Mutating a minibinder against a Sphingomonas FG-GAP repeat-containing protein

The target, possibly one domain of the protein: MSQRWGNTWTIFAMVALIGPCPAYAQAPSNLPGEARTILAEIEQSCRSFGGRVTFNEGFVQQADFNGDGKQDYVIDWGMPTCSTASAGYCGSAGCMQSVYISNAAGYLSGVDFYGLTPRIRMRQSRPILTLDVTEGSESWGWTGKAFTKLPPAGATAIKPSQSRPKARRSN

The 84-residue starting binder: MELRIEEVNVLPNGNIPARVVFRDRRYFVFLRNLDPDLDLPPSEQRYELSIFEDGVQVVKREVTGANLREDIERAVEEYEEAER

Predicted structure:
Amino acid sequence: MSQRWGNTWTIFAMVALIGPCPAYAQAPSNLPGEARTILAEIEQSCRSFGGRVTFNEGFVQQADFNGDGKQDYVIDWGMPTCSTASAGYCGSAGCMQSVYISNAAGYLSGVDFYGLTPRIRMRQSRPILTLDVTEGSESWGWTGKAFTKLPPAGATAIKPSQSRPKARRSN
Amino acid sequence: MELRIEEVNVLPNGNIPARVVFRDRRYFVFLRNLDPDLDLPPSEQRYELSIFEDGVQVVKREVTGANLREDIERAVEEYEEAER
């Protein structure tokens, strides 16, 4: 129908997409089942608007949060974009993210987060998740059962009562 | 009516992000539409309600569109009582 003028958008030659880091530019083939379900919803929604999904840098990050030798996933649902519609997983203060921790049967149900720029940092030789939220950055560490909030970097006074587990399993 | 909704948007896929305040505490709310392909009356639409404090989910449950404000307020109130 209006495909005739789509040519102006043949920025086609810009093959030099965002660098050659396929792990964050494309969805890996082995995402946990819950993540695949959400990805299918994103692709279906975009298709219903006649568009195509592009996965951007930071969509998938991996680390071994629980130390079992199997990679865990941090998925930023704000990174997939649709050429014809606005993002379906973001609000004014951030986007949805999900963290999938491995276990013997595969993966636990995702622990969800809401914010911007999820990133994996190393603290005391352990991976932690850092996220931008309304009042700055927050960091979370896996306890074996849940993510617990960590003190800010450089604030080394260890007060166990200051950190409370906030993460919940999705049942 | 202690819940105040500061912002709410309906996204093209039917998901609904919102920002709310309850008793001077800020929460983010995300309603994920569970039946995006069904043409249901608004009160029958199903959502996964997620409520976040400081970036992490503190509530997750299924609700319908029938009484969203009341369902959100009840969920936050229950969460705060459990934290006492």
């Amino acid at each position: 129908m209006s495909q005739r003028w789509g040519n102006t958008w043949t920025i086609f030659a810009m093959v030099a997409l965002i660098g050659p880091c396929p792990a964050y530019a494309q969805a890996p083939s082995n995402l946990p089942g819950e993540a695949r379900t959400i990805l299918a919803e994103i692709e279906q929604s975009c298709r219903s608007f006649g568009g195509r999904v592009t996965f951007n840098e930071g969509f998938v990050q991996q680390a071994d949060f629980n130390g079992d030798g199997k990679q865990d996933y941090v998925i930023d649902w704000g990174m997939p974009t649709c050429s014809t519609a606005s993002a379906g997983y973001c609000g004014s203060a951030g986007c949805m993210q999900s963290v999938y921790i491995s276990n013997a049967a595969g993966y636990l149900s995702g622990v969800d987060f809401y914010g911007l720029t999820p990133r994996i940092r190393m603290r005391q030789s352990r991976p932690i998740l850092t996220l931008d939220v309304t009042e700055g950055s927050e960091s979370w560490g896996w306890t074996g059962k849940a993510f617990t909030k960590l003190p800010p970097a450089g604030a080394t006074a260890i007060k166990p009562s200051q950190s409370r587990p906030k993460a919940r399993r999705s049942n | 009516m202690e819940l105040r909704i500061e912002e709410v948007n309906v996204l093209p896929n039917g998901n609904i992000p919102a920002r709310v305040v309850f008793r001077d505490r800020r929460y983010f709310v995300f309603l994920r539409n569970l039946d995006p392909d069904l043409d249901l009356p608004p009160s029958e639409q199903r959502y996964e309600l997620s409520i976040f404090e400081d970036g992490v989910q503190v509530v997750k449950r299924e609700v319908t569109g029938a009484n969203l404000r009341e369902d959100i307020e009840r969920a936050v109130e229950e969460y705060e009582e459990a934290e006492r």

The site combines a target strand (D112, F113, Y114), a glycine-rich loop (G88 to A93), nearby M96 and a helix carrying E41. All structures here are computed, and each verdict on binding is a prediction from the modelled interface, not a measurement. Each round mutates the reference, meaning the best design so far.

1. Problem: Binder S50, on strand 4, only grazes target D112. Is S50Y predicted to compromise binding relative to the starting design? Solution: No, the prediction is a large improvement, and this becomes the reference. Y50 packs against target M96 and D112, probably filling space that serine leaves empty. Binder K60 also gains a salt bridge to target E34, and binder E48 no longer sits near the like charge of target D112.

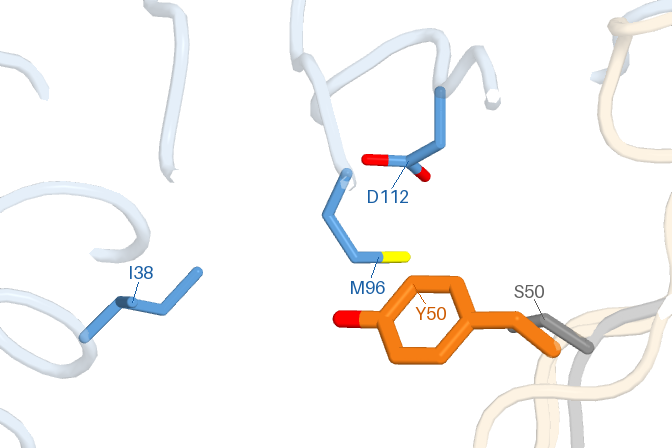
S50Y beside target I38, M96 and D112, with the old side chain gray, the new one orange and target residues blue. In every panel, a dashed line is a polar contact in that particular model; the text follows the consensus of the predictions, so the two can differ.

2. Problem: Binder E7, on strand 1, hydrogen-bonds to target S92. Is E7R likely to strengthen binding? Solution: No, it probably weakens it greatly. The variant has no reliable placement on the target. A longer, positive side chain may be unable to replace the carboxylate that accepts serine's hydrogen bond.

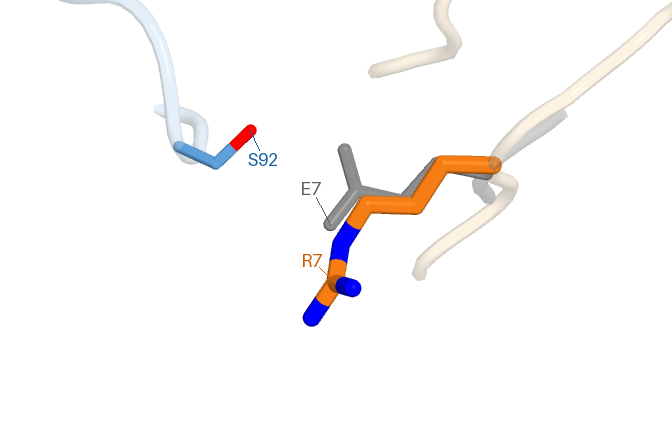
E7R beside target S92.

3. Problem: Binder F30, on strand 3, rests against target Y89 and M96. Is complex formation predicted to be favoured or disfavoured by F30M? Solution: Neither; it is essentially unaffected in the model, so F30 stays. Methionine keeps both partners and reaches target C90, suggesting that a flexible hydrophobic side chain can stand in for the ring.

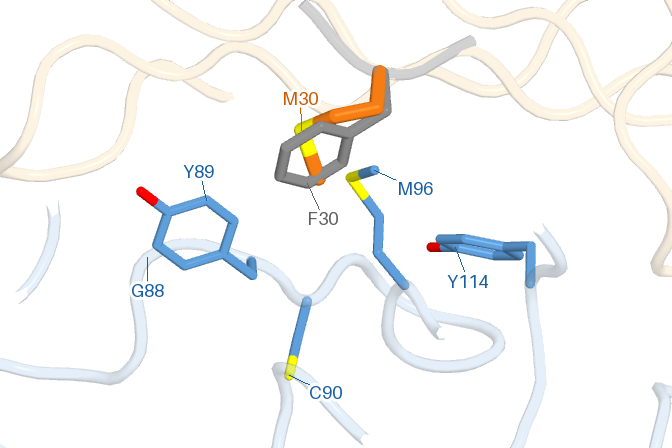
F30M among target Y89, C90, M96 and Y114.

4. Problem: Binder P12, in a loop, lies against target F49. Does P12A give better predicted affinity than the reference has? Solution: No, predicted affinity is about equal, and P12 is kept. Alanine still meets target F49, so a small nonpolar group seems sufficient.

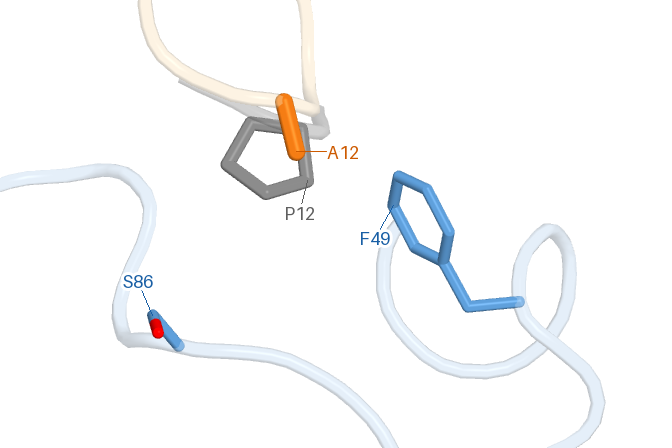
P12A near target F49 and S86.

5. Problem: Binder N13, in the same loop, packs against target G88 and hydrogen-bonds to its backbone. What is the expected binding outcome of N13V? Solution: Probably much diminished binding, with no trustworthy model of the complex. Valine's branched, nonpolar side chain cannot form that hydrogen bond, which may help hold the target's loop.

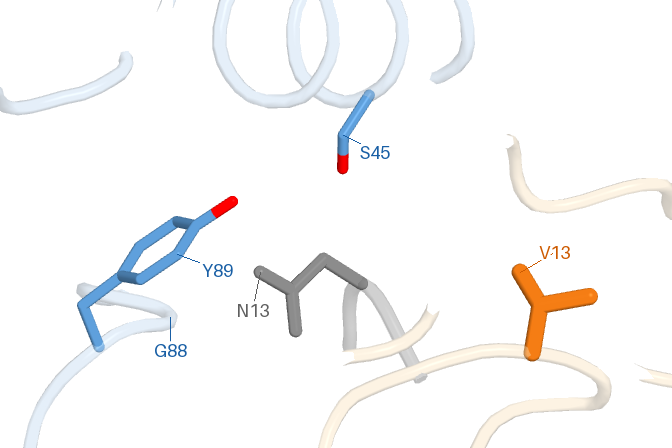
N13V overlaid on the reference pose, near target S45, G88 and Y89.

6. Problem: Binder G55, in the loop before strand 5, makes a backbone hydrogen bond with the backbone of target Y114. Is G55Q predicted to compromise binding? Solution: No, it roughly matches the reference in the prediction and is not adopted. Glutamine keeps the bond and packs against target Y114 and V133, while binder K60 loses its salt bridge to target E34. There seems to be room for a side chain, though this one brings no net gain.

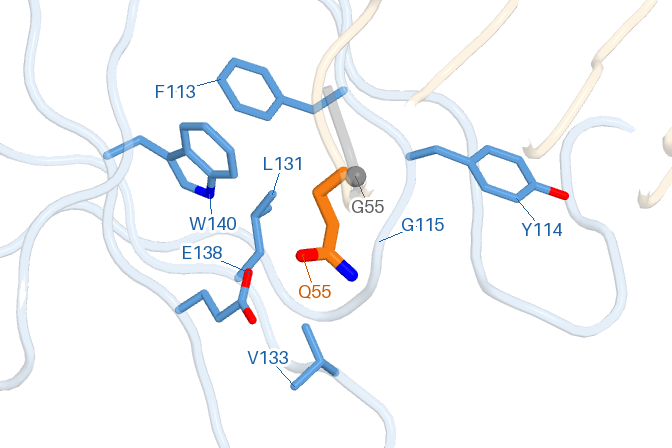
G55Q near target Y114, V133, E138 and W140.

7. Problem: Binder P17, on strand 2, sits against target G91. Is P17D likely to strengthen binding? Solution: No, it probably weakens it sharply. Aspartate only brushes target G91, S92 and Y114. Binder E7 loses its bond to target S92, and binder N13 shifts from target G88 to A87. Replacing a compact ring with a charge seems to disturb the fit along this loop.

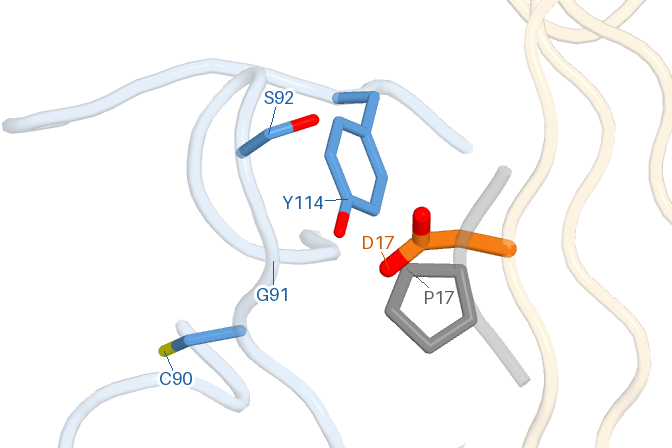
P17D beside target C90, G91, S92 and Y114.

8. Problem: Binder F28, on strand 3, packs against target A93 and Y114. Does the model favour or disfavour complex formation with F28R? Solution: It is strongly disfavoured in the model, and no dependable pose emerges. Arginine probably pays for bringing a charge onto a patch suited to nonpolar packing.

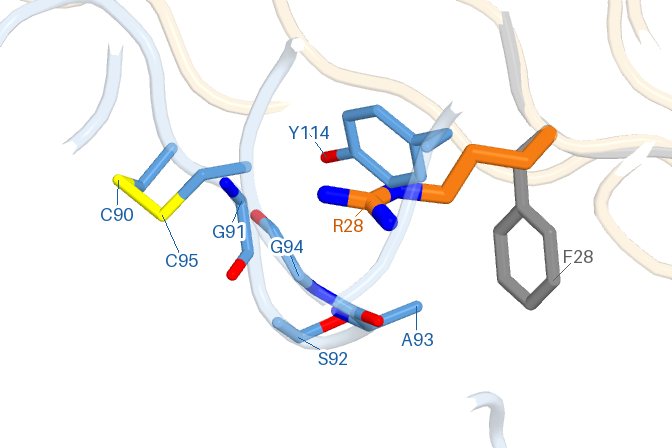
F28R overlaid on the reference pose, near target S92, A93 and Y114.

9. Problem: Binder R19, on strand 2, only skims target S92 and A93 in the reference. Does R19Q give better predicted affinity? Solution: No, predicted affinity is about the same, so R19 remains. Glutamine touches the same residues just as lightly, suggesting that the charge matters little here.

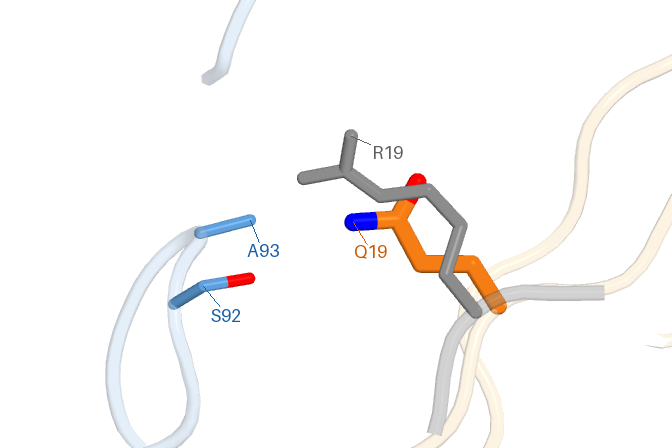
R19Q beside target S92 and A93.

10. Problem: Binder loop residue L11 contacts target G88. On binder strand 5, V56 contacts target F113, while Q57 packs against target D112 and pairs with its backbone. What is the expected binding outcome of L11A/V56T/Q57E? Solution: Probably far poorer binding, and the pose becomes uncertain. Alanine and threonine offer less nonpolar surface, and glutamate may repel target D112, but their effects cannot be separated.

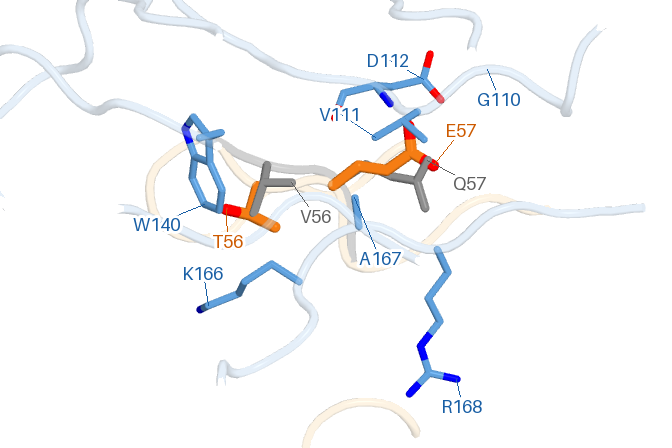
V56T and Q57E overlaid on the reference pose, near target V111, D112 and W140.

11. Problem: Binder N13 bonds to target G88 and binder Q57 to target D112, while binder E53, on strand 4, has no lasting target contact. Is N13S/E53Y/Q57K predicted to compromise binding? Solution: Yes, severely, according to the model, which cannot place the binder with confidence. Serine may be too short to replace asparagine, consistent with round 5, although either other mutation could contribute.

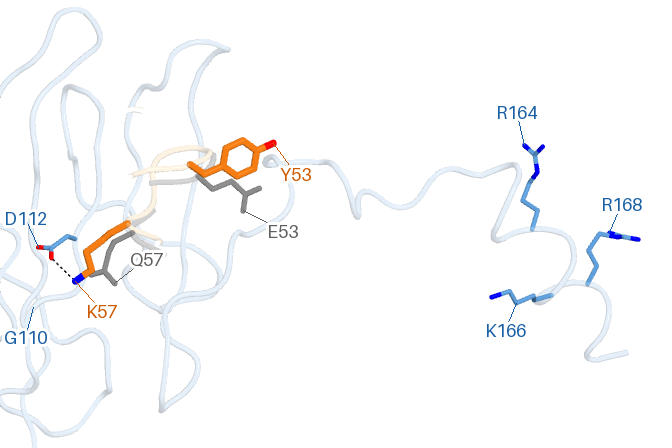
E53Y and Q57K with target G110, D112, R164, K166 and R168.

12. Problem: Binder L11 meets target G88, binder F30 meets target Y89 and M96, and binder F52, on strand 4, spans target M96 and D112 to Y114. Is L11F/F30P/F52L likely to strengthen binding? Solution: No, it probably weakens it greatly, leaving no credible pose. Proline may disrupt strand 3, leucine may cover less surface and phenylalanine may crowd the target's loop. None is tested alone.

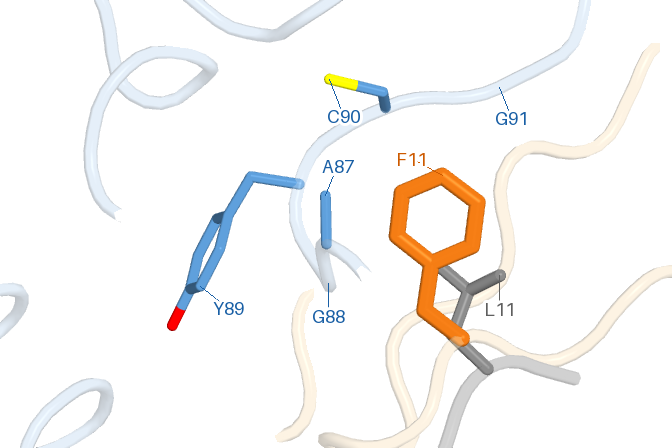
L11F overlaid on the reference pose, beside target A87 to G91.

13. Problem: Binder G55 still pairs with target Y114 through the backbone alone. Is complex formation predicted to be favoured or disfavoured by G55S? Solution: Favoured in the model, and G55S joins S50Y in the reference. Serine keeps the pairing and adds hydrogen bonds to target E138 and W140. Its short hydroxyl side chain seems placed to make bonds that glutamine does not, outweighing a new approach of binder D54 to the like-charged target E138.

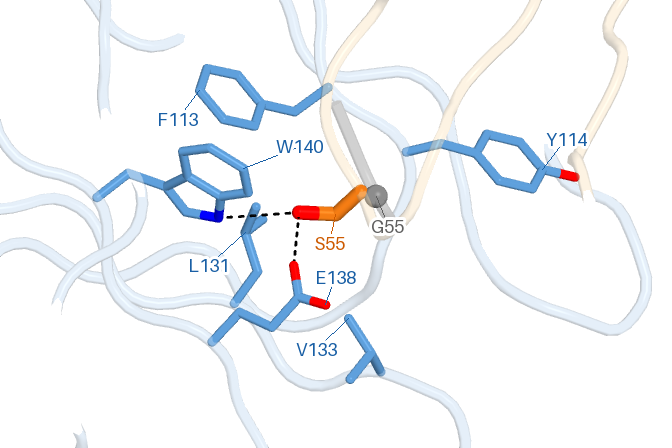
G55S among target Y114, E138 and W140.

14. Problem: Binder R32, on strand 3, forms a salt bridge with target E41 and packs against target W77. Does R32V give better predicted affinity? Solution: No, predicted affinity is much poorer. Valine touches target Y89, and binder F30 picks up target C90 and Y114, but this added packing apparently cannot replace arginine's reach and charge.

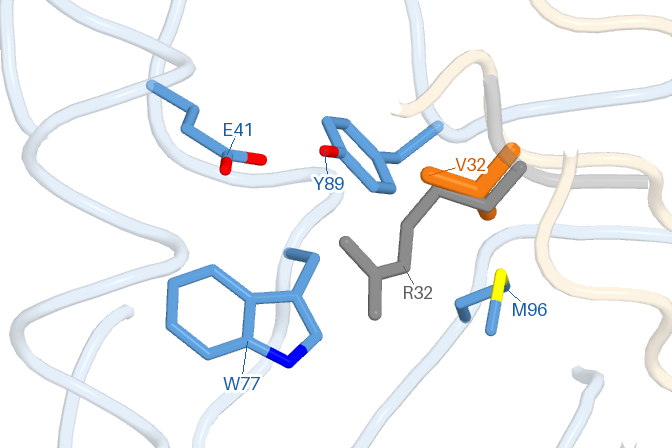
R32V near target E41, W77, Y89 and M96.

15. Problem: Binder V56 now contacts target F113 and W140, binder Q57 lies along target D112, and binder A66, in a loop, has no steady partner. What is the expected binding outcome of V56I/Q57R/A66E? Solution: Probably improved binding, and all three enter the reference. I56 extends its packing to target V111. R57 keeps the backbone pairing, hydrogen-bonds to the backbone of target G110 and forms a salt bridge with target D112, which binder K60 gives up. E66 makes no steady contact. Fuller packing and charge pairing are plausible reasons, but no mutation can be credited alone.

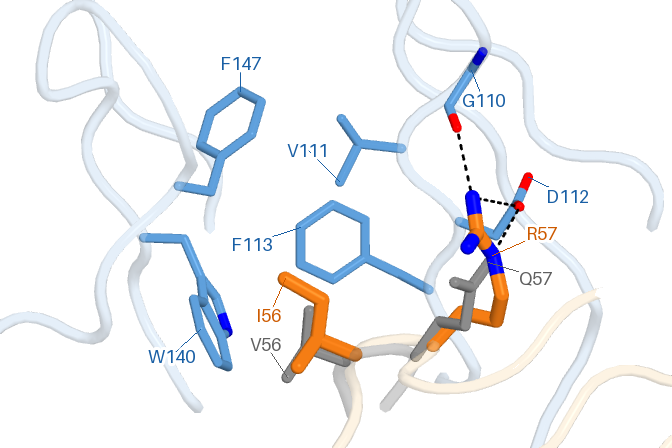
V56I and Q57R along target G110 to F113, near W140.

16. Problem: On binder strand 3, F28 contacts target A93 and Y114, F30 contacts target Y89 and M96, and R32 contacts target I38, Y89 and E41. Is F28M/F30Y/R32I predicted to compromise binding? Solution: Yes, predicted binding falls. M28 keeps its partners, Y30 hydrogen-bonds to the backbone of target G88 and C90, and I32 packs against target Y89 and M96. However, the salt bridge to target E41 disappears, as in round 14, and binder L11 and N13 leave target G88. These losses may outweigh the gains, with each mutation's share unknown.

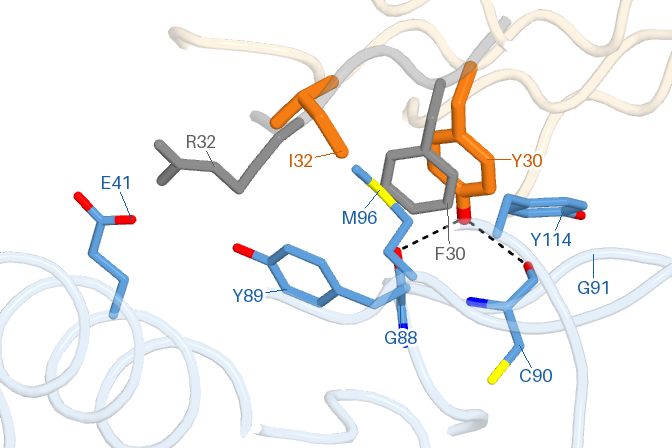
F30Y and R32I near target E41, G88, Y89, C90 and M96.

17. Problem: Binder L34, in a loop, makes only glancing contact with target E41. Is L34I likely to strengthen binding? Solution: No, it is probably neutral, and L34 stays. Isoleucine's contact is equally faint, so the swap presumably changes little at the interface.

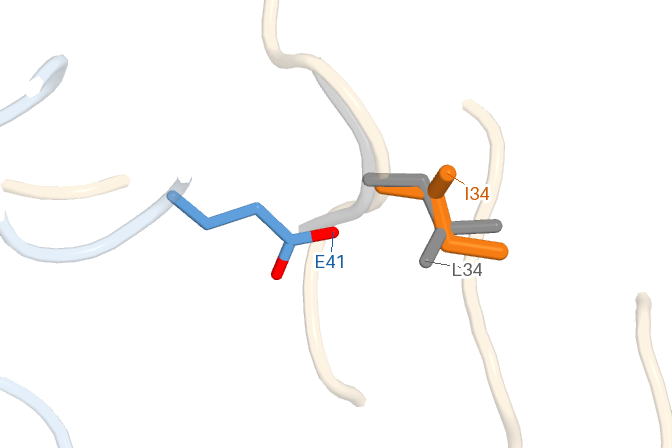
L34I beside target E41.

The best design overall carries S50Y/G55S/V56I/Q57R/A66E. It is predicted to bind far better than the starting design, with a confidently modelled interface.

Its sequence: MELRIEEVNVLPNGNIPARVVFRDRRYFVFLRNLDPDLDLPPSEQRYELYIFEDSIRVVKREVTGENLREDIERAVEEYEEAER

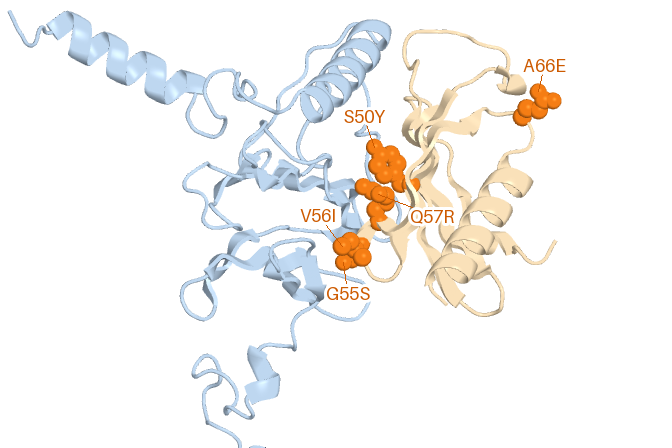
The final complex, with the target pale blue, the binder pale orange and side chains that differ from the start as orange spheres.

What does this target want from a binder? The predictions favor a broad hydrophobic face, with binder F28, F30, Y50 and F52 covering target Y89, A93, M96 and Y114. Tyrosine at binder position 50 is the largest single gain, and methionine is tolerated at 30. Along the target's strand they favor backbone pairing with D112 and Y114, and a small hydroxyl at binder position 55 to reach target E138 and W140. A larger hydrophobe at binder position 56 and arginine at 57 look useful too, though they are supported only together with A66E.

The predictions also favor keeping binder E7, N13 and P17 against the target's glycine-rich loop, and binder R32 paired with target E41. Binder positions 12, 19 and 34 tolerate the mild swaps tried. The changes to avoid are reversing the charge at binder position 7, putting a charge at 17 or 28, and trading the polar contacts of 13 or 32 for a branched hydrophobic side chain.